Designing a minibinder for a DUF192 protein

The target is a DUF192 domain-containing protein from Actinomycetota, and the sequence used here may be a single domain of it.

Target sequence: MPWLLLEEKVLSSIEIGSNKSFVGQSIHSEGESEETQLVMSTKLIHTFGKVESMDFVFLDESFKILEIKTLAPSRIRFSPLKTKSIVKTNEGNALRWGVQADDILEIRS

Starting binder, a helical protein of 82 residues: NEEEVQELLVLALTKVAEEVEQRADGKKEKKAFNREFPDSEENLRKLQRIVERVAEENPGLSVEEIADILAKIFLKLMEELQ

Structure prediction before any mutation:
């Protein structure tokens, strides 16, 4: 069971997303099994099928935070350049975790 | 249906993002798009109507083929935002 950490602090459990093919894959099934997910389909974010705002934490190849955004329901937005993975979670979690740009996250199994 | 339109929109815009990242002014184009279309209910609905029209006009095409057409349309729209 993977865990999301900042240094030695456990922030959340996290579900690792599979490779997201756009052909034949529903965009509404994302995130149903776990509150916090690592998303590997990284060119854009969206909140279709959500009734609440979501927090998105954009990560570079070293798991360093590039940017944090909250997105209202039923919206879509291009990701920042250099995004290699994204932590998607409920609104307010990024603030509660105390994370900010340039923090380096870790996933530990 | 609405879910299918949303799926096509996501797929088409993903293809757009991949192409724009290859361009010298791609960061500016992404920023202009993020300002004008996704944060506006009216502008997002305009994109969805384009998806609906292209799908209706091309009933024999696969999802991927329709998304390719949409990506070309959306790239042209983004160039006009400059």
């Amino acid at each position: 069971m993977p865990w999301l950490l900042l240094e030695e602090k456990v922030l959340s459990s996290i579900e690792i997303g599979s490779n997201k093919s756009f052909v034949g894959q529903s965009i509404h099934s994302e995130g149903e099994s776990e509150e916090t997910q690592l998303v590997m389909s990284t060119k854009l974010i969206h909140t279709f099928g959500k009734v609440e705002s979501m927090d998105f934490v954009f990560l570079d190849e070293s798991f360093k935070i590039l940017e944090i955004k909250t997105l209202a329901p039923s919206r879509i937005r291009f990701s920042p350049l250099k995004t290699k993975s994204i932590v998607k979670t409920n609104e307010g979690n990024a603030l509660r975790w105390g994370v900010q740009a340039d923090d380096i996250l870790e996933i530990r199994s | 249906n609405e879910e299918e339109v949303q799926e096509l929109l996501v797929l088409a815009l993903t293809k757009v993002a991949e192409e724009v990242e290859q361009r010298a002014d791609g960061k500016k184009e992404k920023k202009a798009f993020n300002r004008e279309f996704p944060d506006s209910e009216e502008n997002l609905r305009k994109l969805q109507r384009i998806v609906e029209r292209v799908a209706e006009e091309n009933p024999g095409l696969s999802v991927e083929e329709i998304a390719d057409i949409l990506a070309k349309i959306f790239l042209k729209l983004m160039e006009e935002l400059q």

The site on the target combines strand residues, including Leu44, His46 and Arg75 through Phe78, with loops carrying Phe22, Ile27, His28, Lys43, Phe48 and Leu81. Every structure and every verdict on binding here comes from computation, not measurement. Each round makes one or two swaps in the running best, initially the starting binder, and is judged against it.

Problem: What happens with arginine in place of both Glu21, in the binder's first helix, and Asn34, in its second?

Solution: Predicted binding is about the same, so the starting binder stays. Glu21 forms a salt bridge with target Lys43. Arg21 puts a like charge there instead, but hydrogen bonds to the target backbone at Thr42 and Pro80. Arg34 gives up asparagine's hydrogen bond to the backbone of target Phe78, while binder Arg35 gains a backbone bond to that residue and a salt bridge with target Glu67. Gains and losses may cancel.

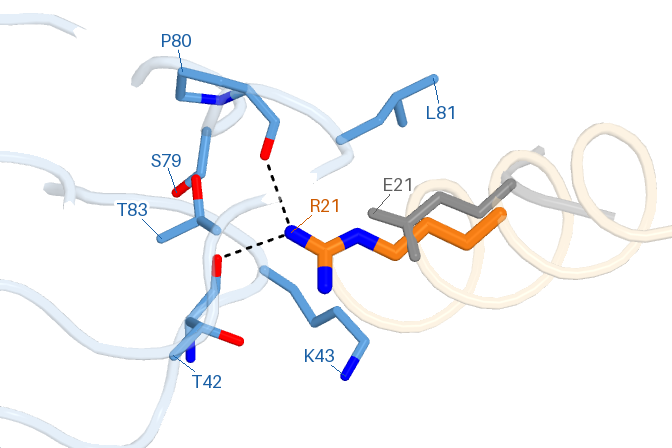
Arginine (orange) in place of binder Glu21 (gray), with target residues including Thr42, Lys43, Pro80 and Leu81 in blue. Only one of the repeated predictions is pictured each time, with dashes for its possible hydrogen bonds; the text follows the consensus of the predictions, so the two can differ.

Problem: How does the binder fare with isoleucine in place of Leu13, in the first helix?

Solution: It is a far poorer predicted binder, and leucine stays. Leu13 rests against target Ile76 and Phe78. Isoleucine keeps these partners and adds target Leu44, so the local contacts do not explain the drop. Its branch near the backbone may disturb how the helix sits, since binder Glu3 and Gln6 lose their hydrogen bonds to target Ser26 and His28.

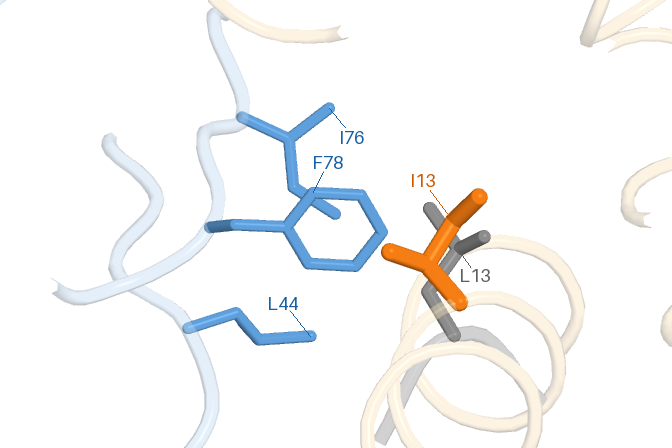
Isoleucine in place of binder Leu13, with target Leu44, Ile76 and Phe78.

Problem: What about valine in place of Glu3 and leucine in place of Thr14, both in the first helix?

Solution: Predicted binding is essentially unchanged, and neither swap is kept. Val3 still touches target His28 but cannot make glutamate's hydrogen bond to Ser26. Binder position 14 trades contact with target Lys43 for the hydrophobic Leu44, and binder Val10 reaches target Ile76. Added nonpolar contact may offset the lost bond.

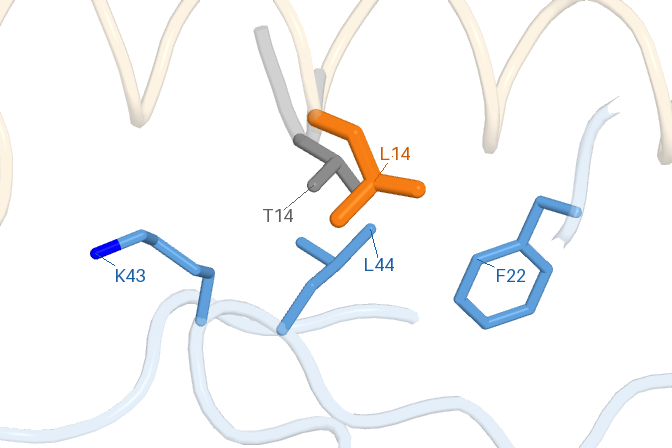
Leucine in place of binder Thr14, with target Phe22, Lys43 and Leu44.

Problem: What follows from glutamate in place of both Leu13 and the second helix's Asp39?

Solution: Predicted binding is greatly reduced, and the pair is dropped. The variant cannot be placed reliably on the target, so its contacts are unknown. Asp39 only grazes target Arg75, whereas Leu13 lies against Ile76 and Phe78. A charge on that hydrophobic patch is the likelier cause, though this round does not separate the swaps.

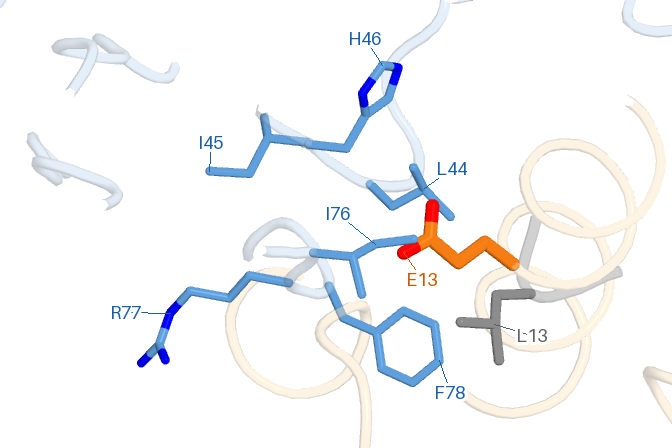
Glutamate in place of binder Leu13, laid onto the earlier design's pose, with target Leu44, His46, Ile76 and Phe78.

Problem: How does the first helix take tyrosine in place of Leu9 and glutamine in place of Leu13?

Solution: The result is a much poorer predicted binder and is set aside. Tyr9 meets target Phe48 more fully than leucine does and hydrogen bonds to the Ser74 backbone. Gln13, however, keeps target Ile76 while losing Phe78, and the binder shifts position. Either swap could be responsible, but every replacement of Leu13 so far fits a need for both its shape and its hydrophobicity.

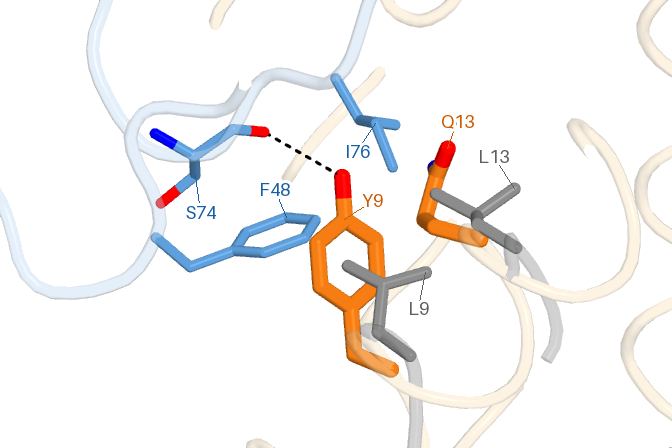
Glutamine in place of binder Leu13 and tyrosine in place of Leu9, with the old binder laid onto the new pose beside target Phe48, Ser74 and Ile76.

Problem: What does glutamate in place of Lys27 do in the second helix?

Solution: Predicted binding is improved, and this becomes the running best. Lys27 has no lasting contact with the target, and Glu27 only brushes target Leu81, while binder Glu3 loses its hydrogen bond to target Ser26. These contacts hardly account for the gain. A negative charge may simply suit a site bearing Lys43, Arg75 and Arg77.

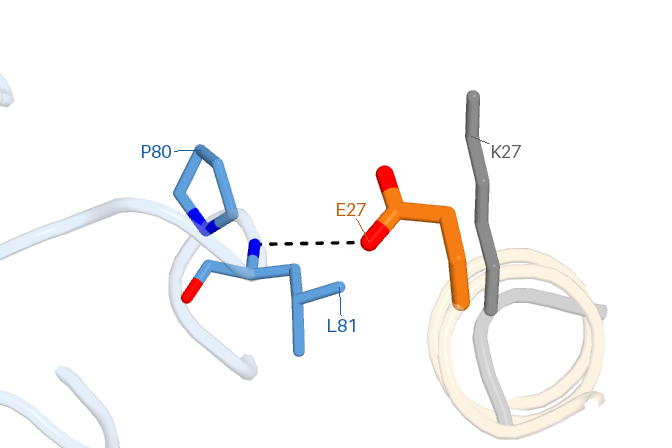
Glutamate in place of binder Lys27, with target Pro80 and Leu81.

Problem: One turn along that helix, what does tyrosine in place of Lys30 do?

Solution: It makes a far poorer predicted binder, so lysine remains. Lys30 lies along target Phe78 and hydrogen bonds to the backbone of Ser79. Tyrosine touches target Phe78 and Leu81 but lacks that bond, and several contacts of the first helix disappear. The flexible lysine seems to supply a polar anchor that a rigid ring does not replace.

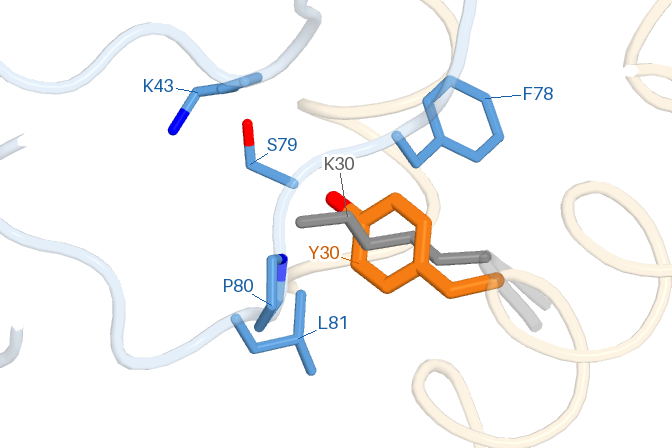
Tyrosine in place of binder Lys30, with target Phe78, Ser79 and Leu81.

Problem: What comes of arginine in place of Glu7 and lysine in place of Ala17, in the first helix?

Solution: Predicted binding is sharply reduced, and both swaps are discarded. Arg7 loses glutamate's contact with target Ile27. Lys17 keeps alanine's contact with target Phe78 and hydrogen bonds to the backbone at Lys43 and Ser79, yet binder Leu13 and Lys30 come away from Phe78. The long side chain may crowd out its neighbours, although Arg7 could share the blame.

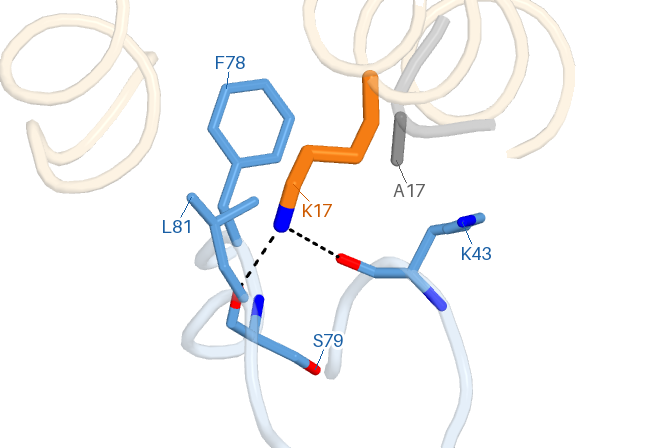
Lysine in place of binder Ala17, with target Lys43, Phe78, Ser79 and Leu81.

Problem: What is the effect of methionine in place of the binder's Glu7, on its own?

Solution: Predicted binding holds about level, and Glu7 stays. Contact with target Ile27 becomes faint, with nothing else changing at the interface. The negative charge at this position therefore appears dispensable.

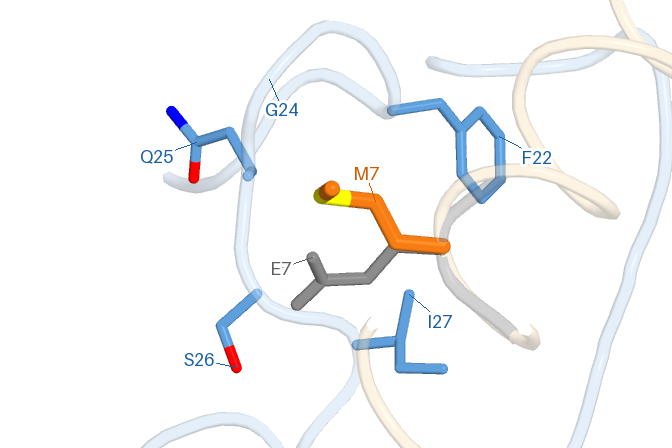
Methionine in place of binder Glu7, with target Phe22, Ser26 and Ile27.

Problem: How does the binder's fourth helix take isoleucine in place of Met78?

Solution: There is no clear change in predicted binding, so the swap is not adopted. Both side chains meet target Phe78, suggesting that either hydrophobic shape serves. Binder Glu41 loses a salt bridge with target Arg75 at no evident net cost.

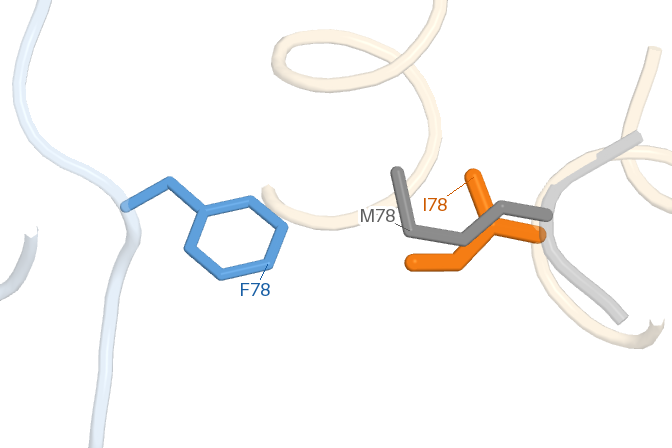
Isoleucine in place of binder Met78, with target Phe78.

Problem: What happens with phenylalanine in place of Leu11, in the first helix, and aspartate in place of Glu64, in the fourth?

Solution: The variant is a comparable predicted binder, and the running best stands. Leu11 only skims target Val23, while the larger ring settles against both Phe22 and Val23. Asp64 just reaches target Val23, where Glu64 has no steady partner. Extra contact with this loop seems to add little.

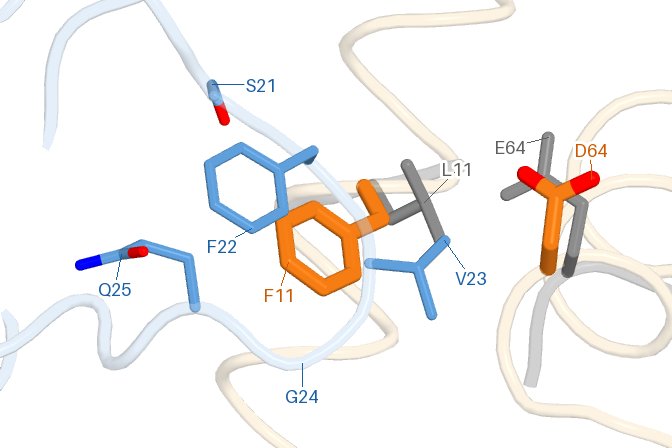
Phenylalanine in place of binder Leu11 and aspartate in place of Glu64, with the target loop around Phe22 and Val23.

Problem: What about glutamate in place of Gln6, in the first helix, and phenylalanine in place of Pro38, in the second?

Solution: This is a better predicted binder, and both swaps join Glu27 in the running best. Glu6 keeps glutamine's contact with target Phe48 and adds a hydrogen bond to His28. Where proline touches only target Arg77, Phe38 spreads across Ile76, Arg77 and Phe78, and its backbone hydrogen bonds to Arg75. Binder Glu27 also settles against target Leu81. An aromatic ring plausibly covers this strand better, though the swaps are made together.

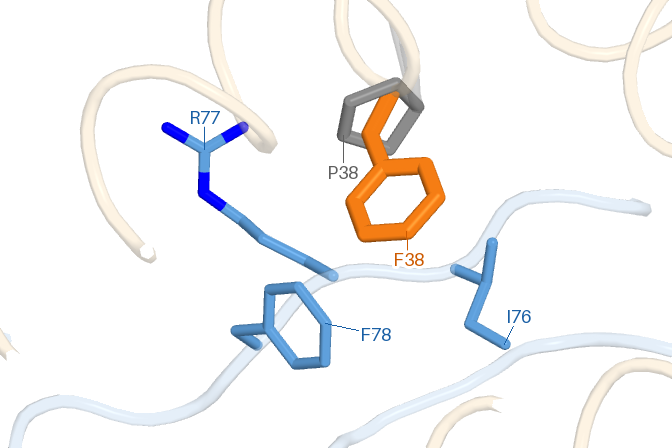
Phenylalanine in place of binder Pro38, with target Ile76, Arg77 and Phe78.

Problem: What does aspartate in place of the binder's new Glu6 do?

Solution: It leaves predicted binding about the same, and Glu6 is retained. The shorter acid still meets target Phe48 but no longer bonds to His28. That bond thus seems minor, which points toward Phe38 as the main source of the previous gain.

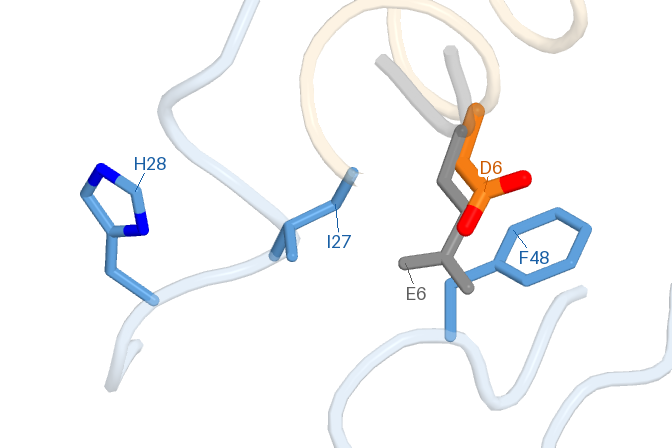
Aspartate in place of binder Glu6, with target Ile27, His28 and Phe48.

Problem: Near the start of the first helix, what comes of methionine in place of Glu3?

Solution: Predicted binding scarcely moves, and the swap is left behind. Glu3 touches and hydrogen bonds to target His28, whereas methionine merely grazes Phe22. Binder Glu6 also loses its bond to His28, while Glu7 and Val10 gain contact with target Phe22. This end of the helix appears able to exchange partners.

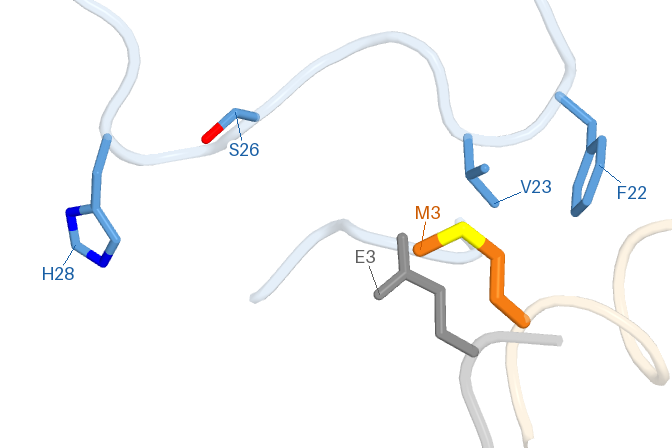
Methionine in place of binder Glu3, with target Phe22, Val23, Ser26 and His28.

Problem: How does the binder fare with aspartate in place of Glu18, in the first helix, and lysine in place of Glu27?

Solution: Predicted binding is reduced, so both glutamates stay. Asp18 turns a simple contact with target Lys43 into a salt bridge. But Glu27, which by now lies against target Pro80 and Leu81 and hydrogen bonds to the Leu81 backbone, gives way to a lysine with no stable contact. The earlier gain from Glu27 alone suggests that reversing it drives this loss.

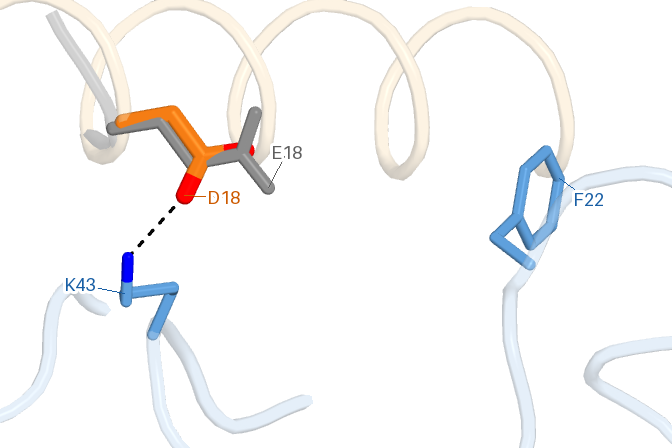
Aspartate in place of binder Glu18, with target Phe22 and Lys43.

Problem: What follows from leucine in place of Glu6 and lysine in place of the third helix's Glu41?

Solution: Predicted binding is roughly unchanged, and neither swap is carried forward. Leu6 keeps contact with target Phe48 without the bond to His28, much as aspartate does. Lys41 presses closer to target Arg75 than glutamate does, bringing like charges together. A new hydrogen bond from the binder's Phe38 backbone to target Arg77 may help compensate.

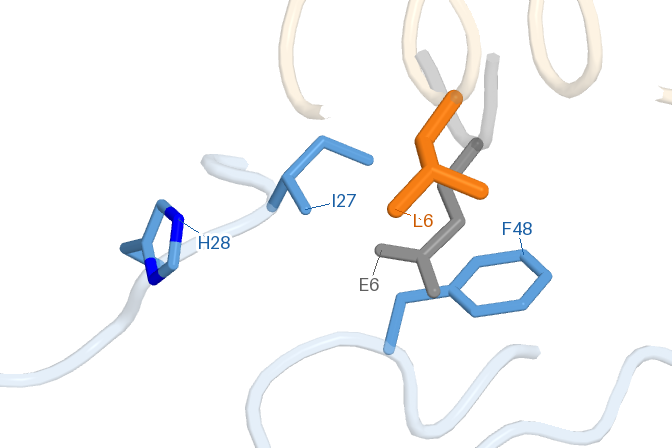
Leucine in place of binder Glu6, with target Ile27, His28 and Phe48.

The best design overall has glutamate in place of Gln6, glutamate in place of Lys27 and phenylalanine in place of Pro38. It is a better predicted binder than the start, and its interface is modelled with confidence.

Final sequence: NEEEVEELLVLALTKVAEEVEQRADGEKEKKAFNREFFDSEENLRKLQRIVERVAEENPGLSVEEIADILAKIFLKLMEELQ

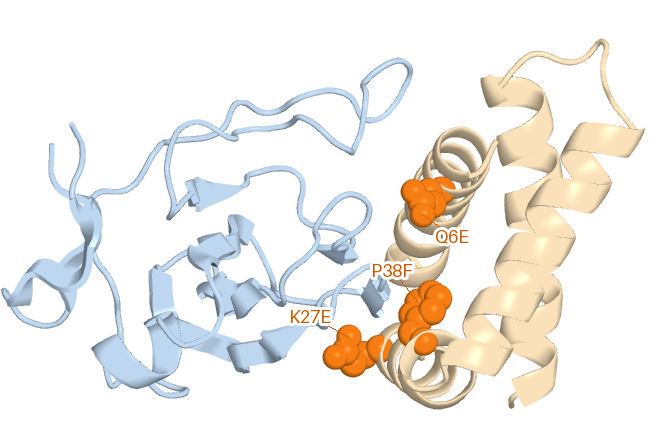
The whole final complex, with the target pale blue, the binder pale orange and the changed side chains Glu6, Glu27 and Phe38 as orange spheres.

The predictions favor a binder that surrounds target Phe78 with well-fitted hydrophobic side chains: Leu13, Val16, Ala17, Phe33, probably an aromatic ring at 38, and methionine or isoleucine at 78. Along the target loop from Ser79 to Leu81, they favor binder Lys30 and Glu27, each hydrogen bonding to the backbone. Binder positions 3, 6 and 11, facing the target's Phe22, His28 and Phe48, look more forgiving.

The predictions argue against replacing binder Leu13, even with isoleucine, against tyrosine at 30 and against lysine at 27. They also disfavor the pairing of arginine at 7 with lysine at 17. Added contacts appear to be worth little when they come at the expense of the fit around target Phe78.